# Reading a nanobody interface on YbeY

A phenylalanine on a helix of the bacterial endoribonuclease YbeY was the most distinctive residue of this site, with side chains from several parts of a nanobody gathered around its ring. All structures and binding effects described here came from computation, not experiment.

Target: MSLFINVSGYKLVENKNITLILDSYLPNNLSTNKVSFDIVFVSKAKIQEMNKKYLNKDSATDVLSFALDQDFQTSSNLDQTINLGDVFICREMAKAKEHEINFLIVHGFLHLIGLDHSSLRQSQKWDKIEKKILTDLVIN

Starting nanobody: EVQLVESGGGLVQAGGSLRLFCAASGFTFSGSEMAWLRQAPGKRREWVALISPVDRLYYADSVKDRFTISRDNAKNTVSLQMNSLKPEDTAIYFCARRPRGRKSLWGQGTQVTVSS

This is the structural model for those sequences.
Amino acid sequence: MSLFINVSGYKLVENKNITLILDSYLPNNLSTNKVSFDIVFVSKAKIQEMNKKYLNKDSATDVLSFALDQDFQTSSNLDQTINLGDVFICREMAKAKEHEINFLIVHGFLHLIGLDHSSLRQSQKWDKIEKKILTDLVIN
Amino acid sequence: EVQLVESGGGLVQAGGSLRLFCAASGFTFSGSEMAWLRQAPGKRREWVALISPVDRLYYADSVKDRFTISRDNAKNTVSLQMNSLKPEDTAIYFCARRPRGRKSLWGQGTQVTVSS
């Protein structure tokens, strides 16, 4: 099934390889659906506002991710597009932290599909998958 | 105690508009993911629209560009503006919230009937 990535807030030159590669990492329970998520480029001021408002952190960051609960969306037998949620990226902060945009997209995607790295076990699983995706992006 | 109360349903002619309201209480409304679902007679309940914790808006393909979900955090309400209504939109509409790791919470619903 196909993944679609919606981009707004900046005219990103589409990397067709990243969409194809991330599509192959969708969870099996979504493999028969059309699946999408949004990448929204925002200013430093905006992402700092969001970090404070939603995460109670008074600082700017380069990426924030907000996953949607998929249970509401998968309760139907209709051919529905499943929305994973949003990845907000601040280009100014990414440059300051020397993070590639593709790295931030992959990082955000892993959160949207339900992975976490808050425990040692979760971090080991996260690191393995993340490294594999980033390697695939370089090769392809 | 969590309560969700839907209102604003009724009878409307095809092509018409209706606005539904959901009054919420008993939980931290700001930053909650909220949804509208609907169930037509003899059909499974289907998802209609979502508003994310950060106020991003999502719609089922069947209602995209016709329906608009919104929230008012000051009034603890979620609304669904329904335009260009079709007979196929006839259903009981439910406001819903899913606490993480728990069963979804629903109101009693409000009937929308679209006549041809």

Numbering ran sequentially along each chain, without an antibody numbering scheme. That phenylalanine, target F72, initially met binder A35, W47, L50, A96 and R98. Nearby, the target offered two acidic pairs, D69 with D71 and D38 with D86, and an aromatic patch of Y54, F66 and F88. Each round altered the binder in the baseline, the best design so far.

## Around F72 and the CDR2 loop

Round 1 combined A to L at position 35 with D to E at position 55. The predicted effect on affinity was a steep decline from the baseline. Binder A35 had rested against target F72, while D55 had only grazed target Y54. The variant could not be placed reliably. Leucine may have crowded the ring, but the two substitutions could not be separated.

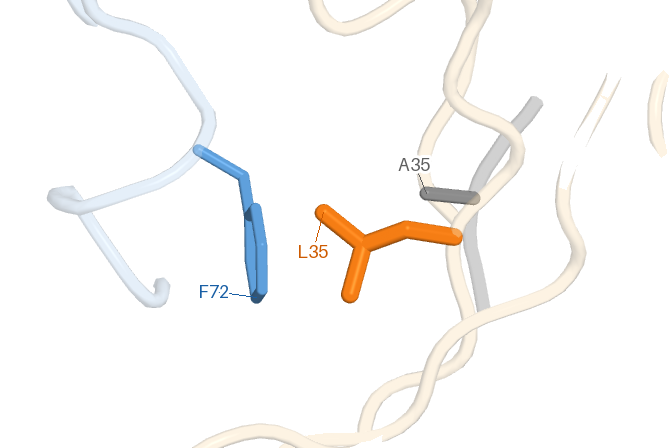
A to L at position 35 beside target F72, with the old side chain gray, the new one orange and target residues blue. Throughout, dashed lines are the polar contacts of just the one model drawn; only those that persist from model to model count as bonds in the text.

Round 2 paired L to F at position 50 with Y to Q at position 58. This variant was expected to bind far more weakly than the baseline. Binder L50 had lain against target F72 and Q73, and Y58 had covered target L68 and N83 while hydrogen bonding to D86. No trustworthy arrangement emerged. Extra bulk at 50 or the missing ring at 58 might have been responsible.

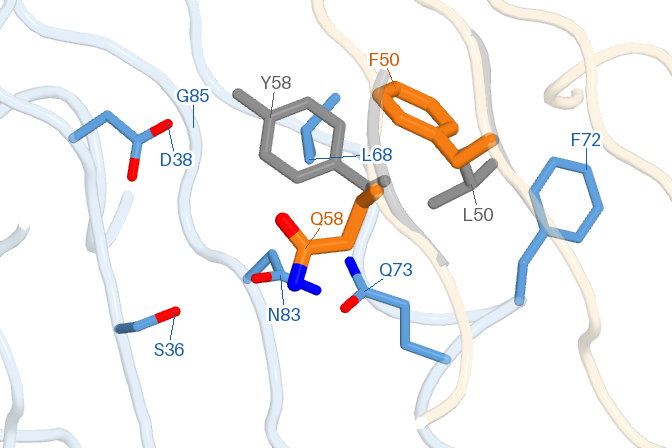
L to F at position 50 and Y to Q at position 58, laid onto the earlier pose, near target D38, L68, F72, Q73 and N83.

Round 3 introduced G to F at position 31. Here the substitution kept predicted binding about steady. The glycine had made no lasting contact, whereas the new ring leaned on target K53 and Y54. Added surface at this edge apparently counted for little, and the starting design remained the baseline.

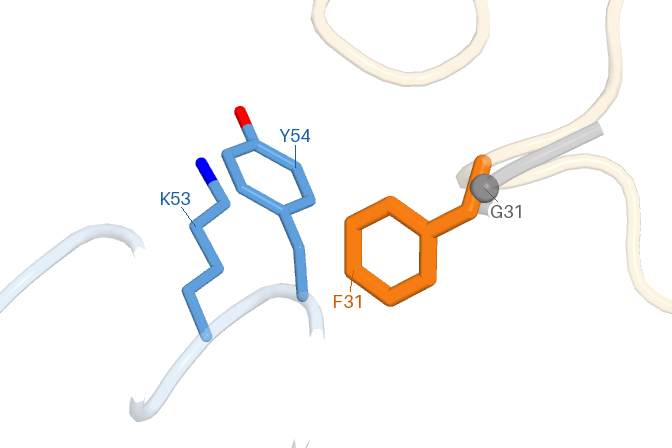
G to F at position 31 beside target K53 and Y54.

## The acidic patches and their neighbors

Round 4 made E to W at position 33 and R to Q at position 56. What the pair did to modelled binding was weaken it greatly. Binder E33 had touched target L68 and D69, hydrogen bonding to the D69 backbone, and R56 had formed salt bridges with target D38 and D86. The new complex was uncertain, but tryptophan was much bulkier than glutamate, and glutamine had no charge to offer the acids.

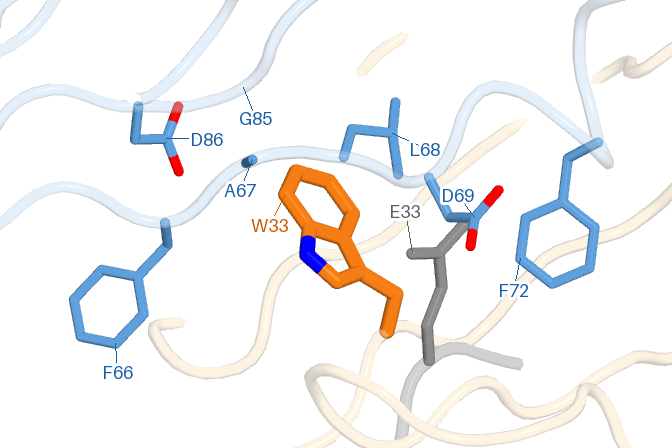
E to W at position 33 among target F66, L68, D69, F72 and D86.

Round 5 tested D to R at position 55 alone. The affinity forecast was a sharp fall from the baseline. The aspartate had merely brushed target Y54, and the variant had no dependable placement, so contacts did not explain the loss. Aspartates often stabilize turns, and this one may have shaped CDR2.

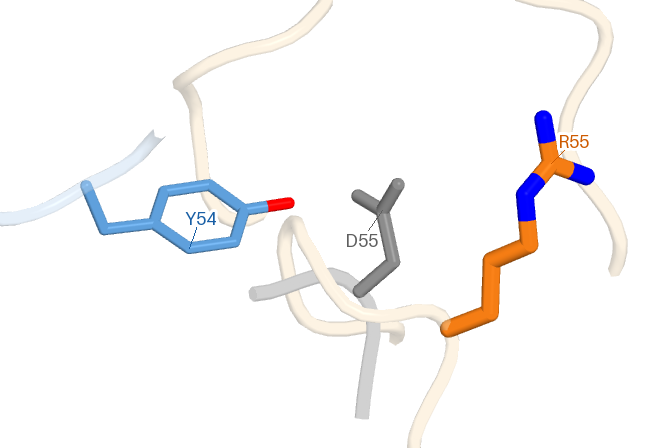
D to R at position 55 beside target Y54.

Round 6 joined Y to R at position 58 with S to P at position 104. The variant was predicted to bind on par with the baseline. Binder R58 kept the contacts with target L68 and N83, gained salt bridges to D38 and D86, and hydrogen bonded to N83. P104 settled against target F72, which serine had scarcely reached, while binder L50 lost that ring. Gains and losses may have cancelled, and neither substitution was kept.

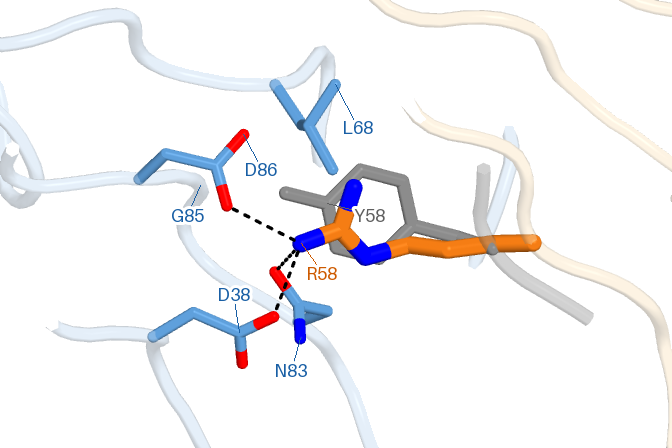
Y to R at position 58 among target D38, L68, N83, G85 and D86.

Round 7 made Y to V at position 59 and R to Y at position 98. Here the substitutions lowered predicted binding. Binder Y59 had no regular partner, but R98 had lain against target F72 and formed salt bridges with D69 and D71. Losing that charge was a plausible cause, although the variant's position was unresolved and valine could also have contributed.

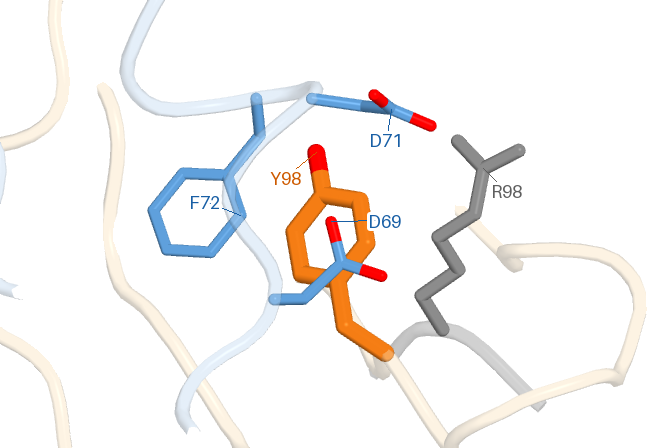
R to Y at position 98 near target D69, D71 and F72.

Round 8 combined Y to R at position 58 with R to K at position 98. What these did to computed binding was strengthen it, and the variant became the baseline. Binder R58 again bridged target D38 and D86, and L50 again lost F72. K98 retained target F72 and the D69 salt bridge but gave up D71. Both acidic patches thus faced positive charge. Since R58 had brought no net gain alongside P104, the credit belonged to the combination.

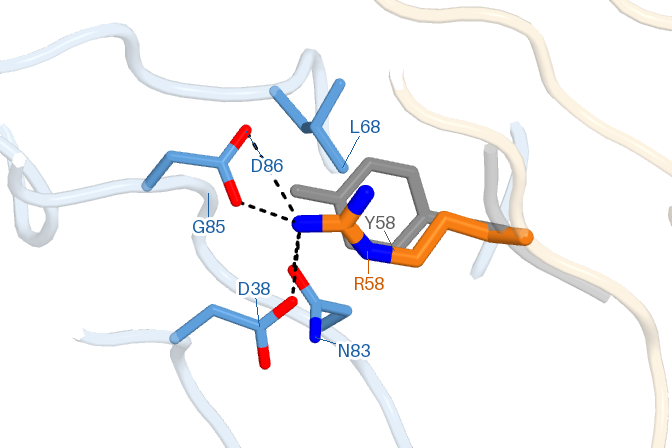
Y to R at position 58 with target D38, L68, N83, G85 and D86.

Round 9 paired D to S at position 55 with R to H at position 58. The affinity estimate was a decline from the baseline. Binder S55 lost the aspartate's faint contacts with target K53 and Y54. H58 hydrogen bonded to target N83 and D86, but both salt bridges disappeared, as suited a mostly neutral side chain. Binder W47 gained a backbone hydrogen bond to target Q80 and L50 regained F72, apparently without compensating.

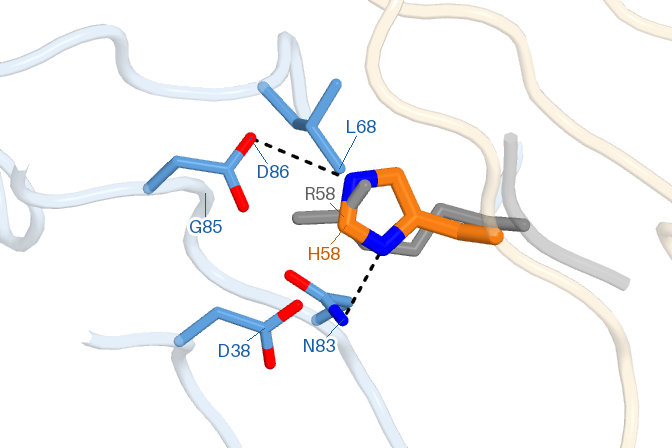
R to H at position 58 among target D38, L68, N83, G85 and D86.

Round 10 made L to T at position 50 and R to Y at position 56. The variant was expected to bind much more weakly than the baseline. Binder L50 had been packing against target L68 and Q73, and R56 against F88 while pairing with D38 and D86. No convincing complex formed in the prediction. Threonine offered less nonpolar surface and tyrosine no positive charge, and either could have mattered.

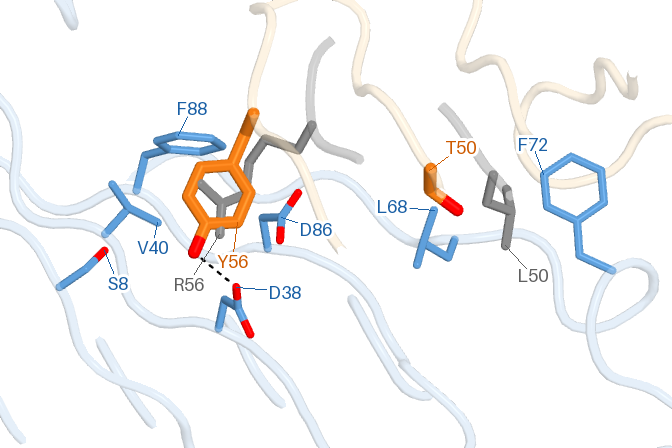
L to T at position 50 and R to Y at position 56 near target D38, L68, F72, D86 and F88.

## CDR3 against the helix

Round 11 combined D to E at position 55 with A to S at position 96. Here the pair sharply lowered modelled binding. Binder A96 had touched target F72, D55 had skimmed K53 and Y54, and the variant's placement was unreliable. A hydroxyl might have suited the ring poorly, but E55 had also appeared in round 1, leaving both substitutions suspect.

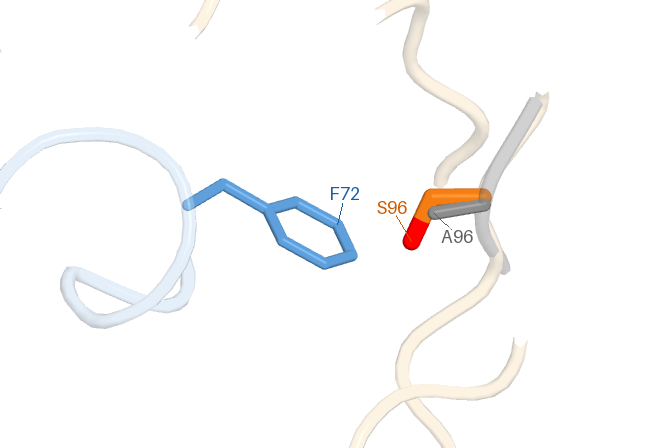
A to S at position 96, laid onto the earlier pose, beside target F72.

Round 12 introduced K to Y at position 98 and S to H at position 104. What they did to predicted binding was weaken it severely. Both original residues had contacted target F72, and K98 had paired with D69. With no credible structure, the explanation remained an inference: tyrosine again removed the charge, and two new rings may have crowded the helix.

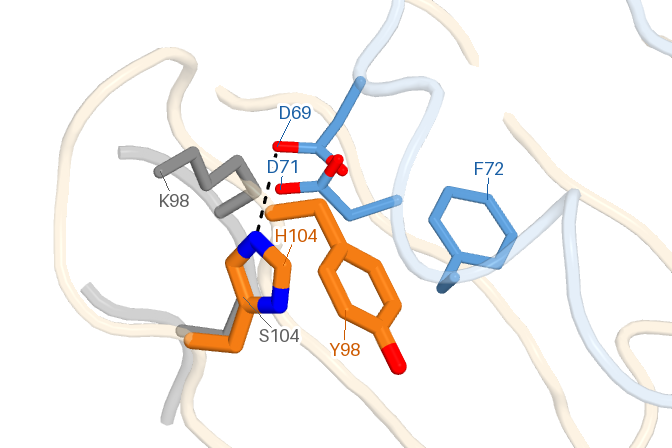
K to Y at position 98 and S to H at position 104 near target D69, D71 and F72.

## The surface around F66 and L68

Round 13 tested S to L at position 52. The computed affinity showed a decline from the baseline. Serine had hardly reached target L68 and D86, whereas leucine pressed on L68 and G85. Binder W47 gained a backbone hydrogen bond to target Q80 but lost F72, suggesting that the added bulk shifted the nanobody.

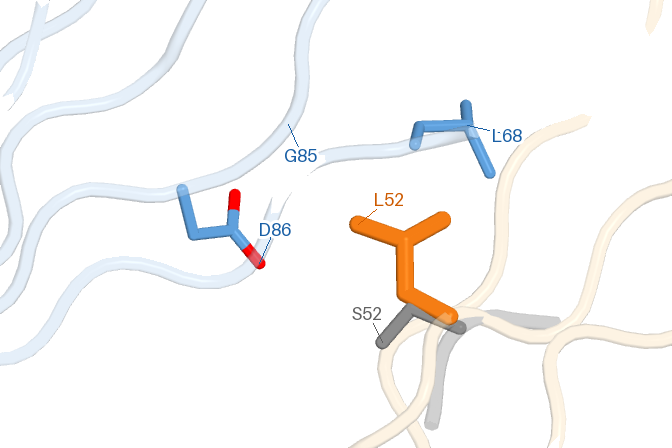
S to L at position 52 beside target L68, G85 and D86.

Round 14 tested P to I at position 53. This variant was predicted to bind more strongly than the baseline and replaced it. Proline had only grazed target Y54 and L68, but isoleucine reached F66, a natural partner for a branched hydrocarbon. Binder L50 recovered target F72, W47 made a backbone hydrogen bond to Q80, and R58 bonded to the G85 backbone. The whole loop may have seated better.

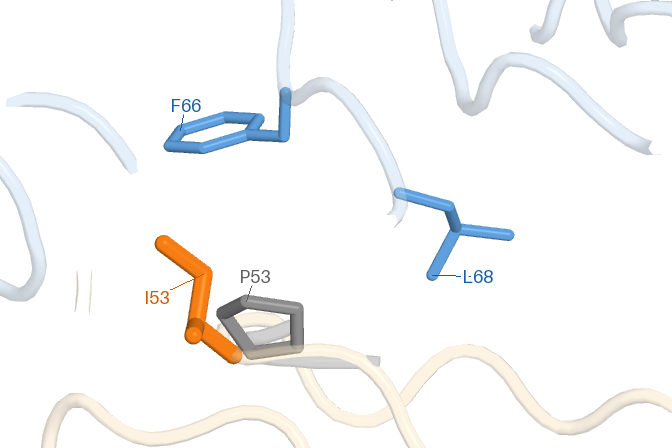
P to I at position 53 beside target F66 and L68.

Round 15 paired E to M at position 33 with V to K at position 54. Here the substitutions greatly lowered predicted binding. Binder M33 kept its packing but lost the hydrogen bond to the target D69 backbone. Binder V54 had nestled among target M50, Y54, F66 and F88, whereas lysine met only Y54 and F66, and binder I53 lost F66. New hydrogen bonds from binder W47 and S104 apparently could not offset the missing bond and a charge in a nonpolar patch.

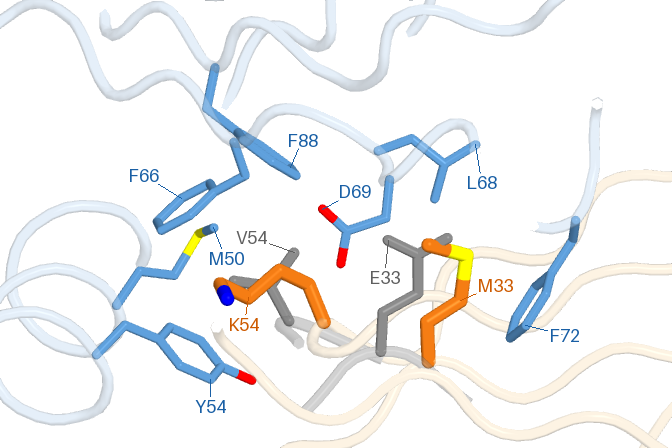
E to M at position 33 and V to K at position 54 near target M50, Y54, F66, L68, D69, F72 and F88.

Round 16 combined E to D at position 33 with M to A at position 34. What they did to modelled binding was strengthen it, giving a new baseline. The shorter binder D33 released target F72 but kept L68, D69 and the backbone hydrogen bond. A34 lightly touched F72, which methionine had not steadily done. Binder R45 gained a backbone-to-backbone hydrogen bond with target N77 and S104 bonded to D71, while R58 lost its bond to N83. The smaller residues may together have allowed a closer fit.

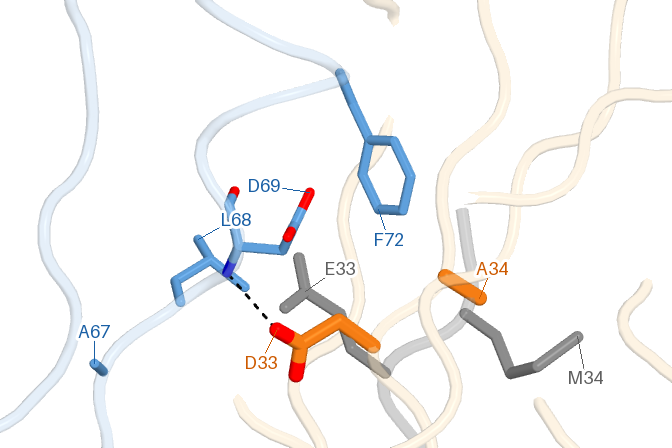
E to D at position 33 and M to A at position 34 beside target A67, L68, D69 and F72.

Round 17 made D to Y at position 33 and R to F at position 56. The predicted affinity showed a steep decline from the baseline. The rings replaced the binder's hydrogen-bonding partner for the target D69 backbone and its arginine facing D38 and D86. The variant could not be positioned with confidence and, as in round 4, either change might have sufficed.

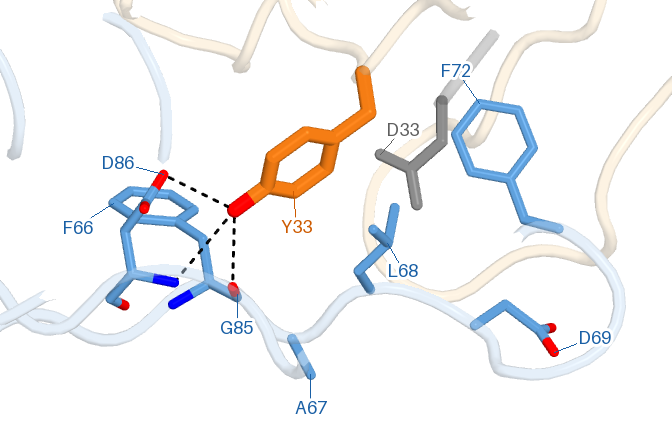
D to Y at position 33 among target F66, L68, D69, F72 and D86.

## The whole interface

The best design came from round 16 and carried D33, A34, I53, R58 and K98. It was predicted to bind far better than the start, with moderate confidence in its interface.

Final nanobody: EVQLVESGGGLVQAGGSLRLFCAASGFTFSGSDAAWLRQAPGKRREWVALISIVDRLRYADSVKDRFTISRDNAKNTVSLQMNSLKPEDTAIYFCARKPRGRKSLWGQGTQVTVSS

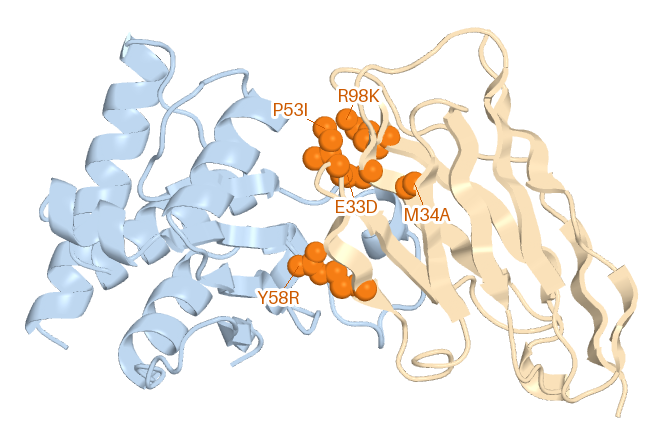
The final complex, with the target pale blue, the binder pale orange and side chains that differ from the start as orange spheres.

The predictions favored surrounding target F72 with compact binder residues, A35, A96 and S104, alongside W106 and K98. Binder W47 and L50 covered target Q73, and V54 supplied a nonpolar side chain for the aromatic patch. Isoleucine was preferred to proline at 53, although its F66 contact did not persist in the final model.

They also favored binder arginines at 56 and 58 facing target D38 and D86, a short acid at 33 bonding to the D69 backbone, and lysine at 98 near D69, though that salt bridge was absent from the final model.

The clearest things to avoid were arginine at binder position 55 and leucine at 52. On the less certain evidence of paired substitutions, the predictions also disfavored other replacements of D55, loss of positive charge at 56 or 98, large rings at 33 and lysine at 54.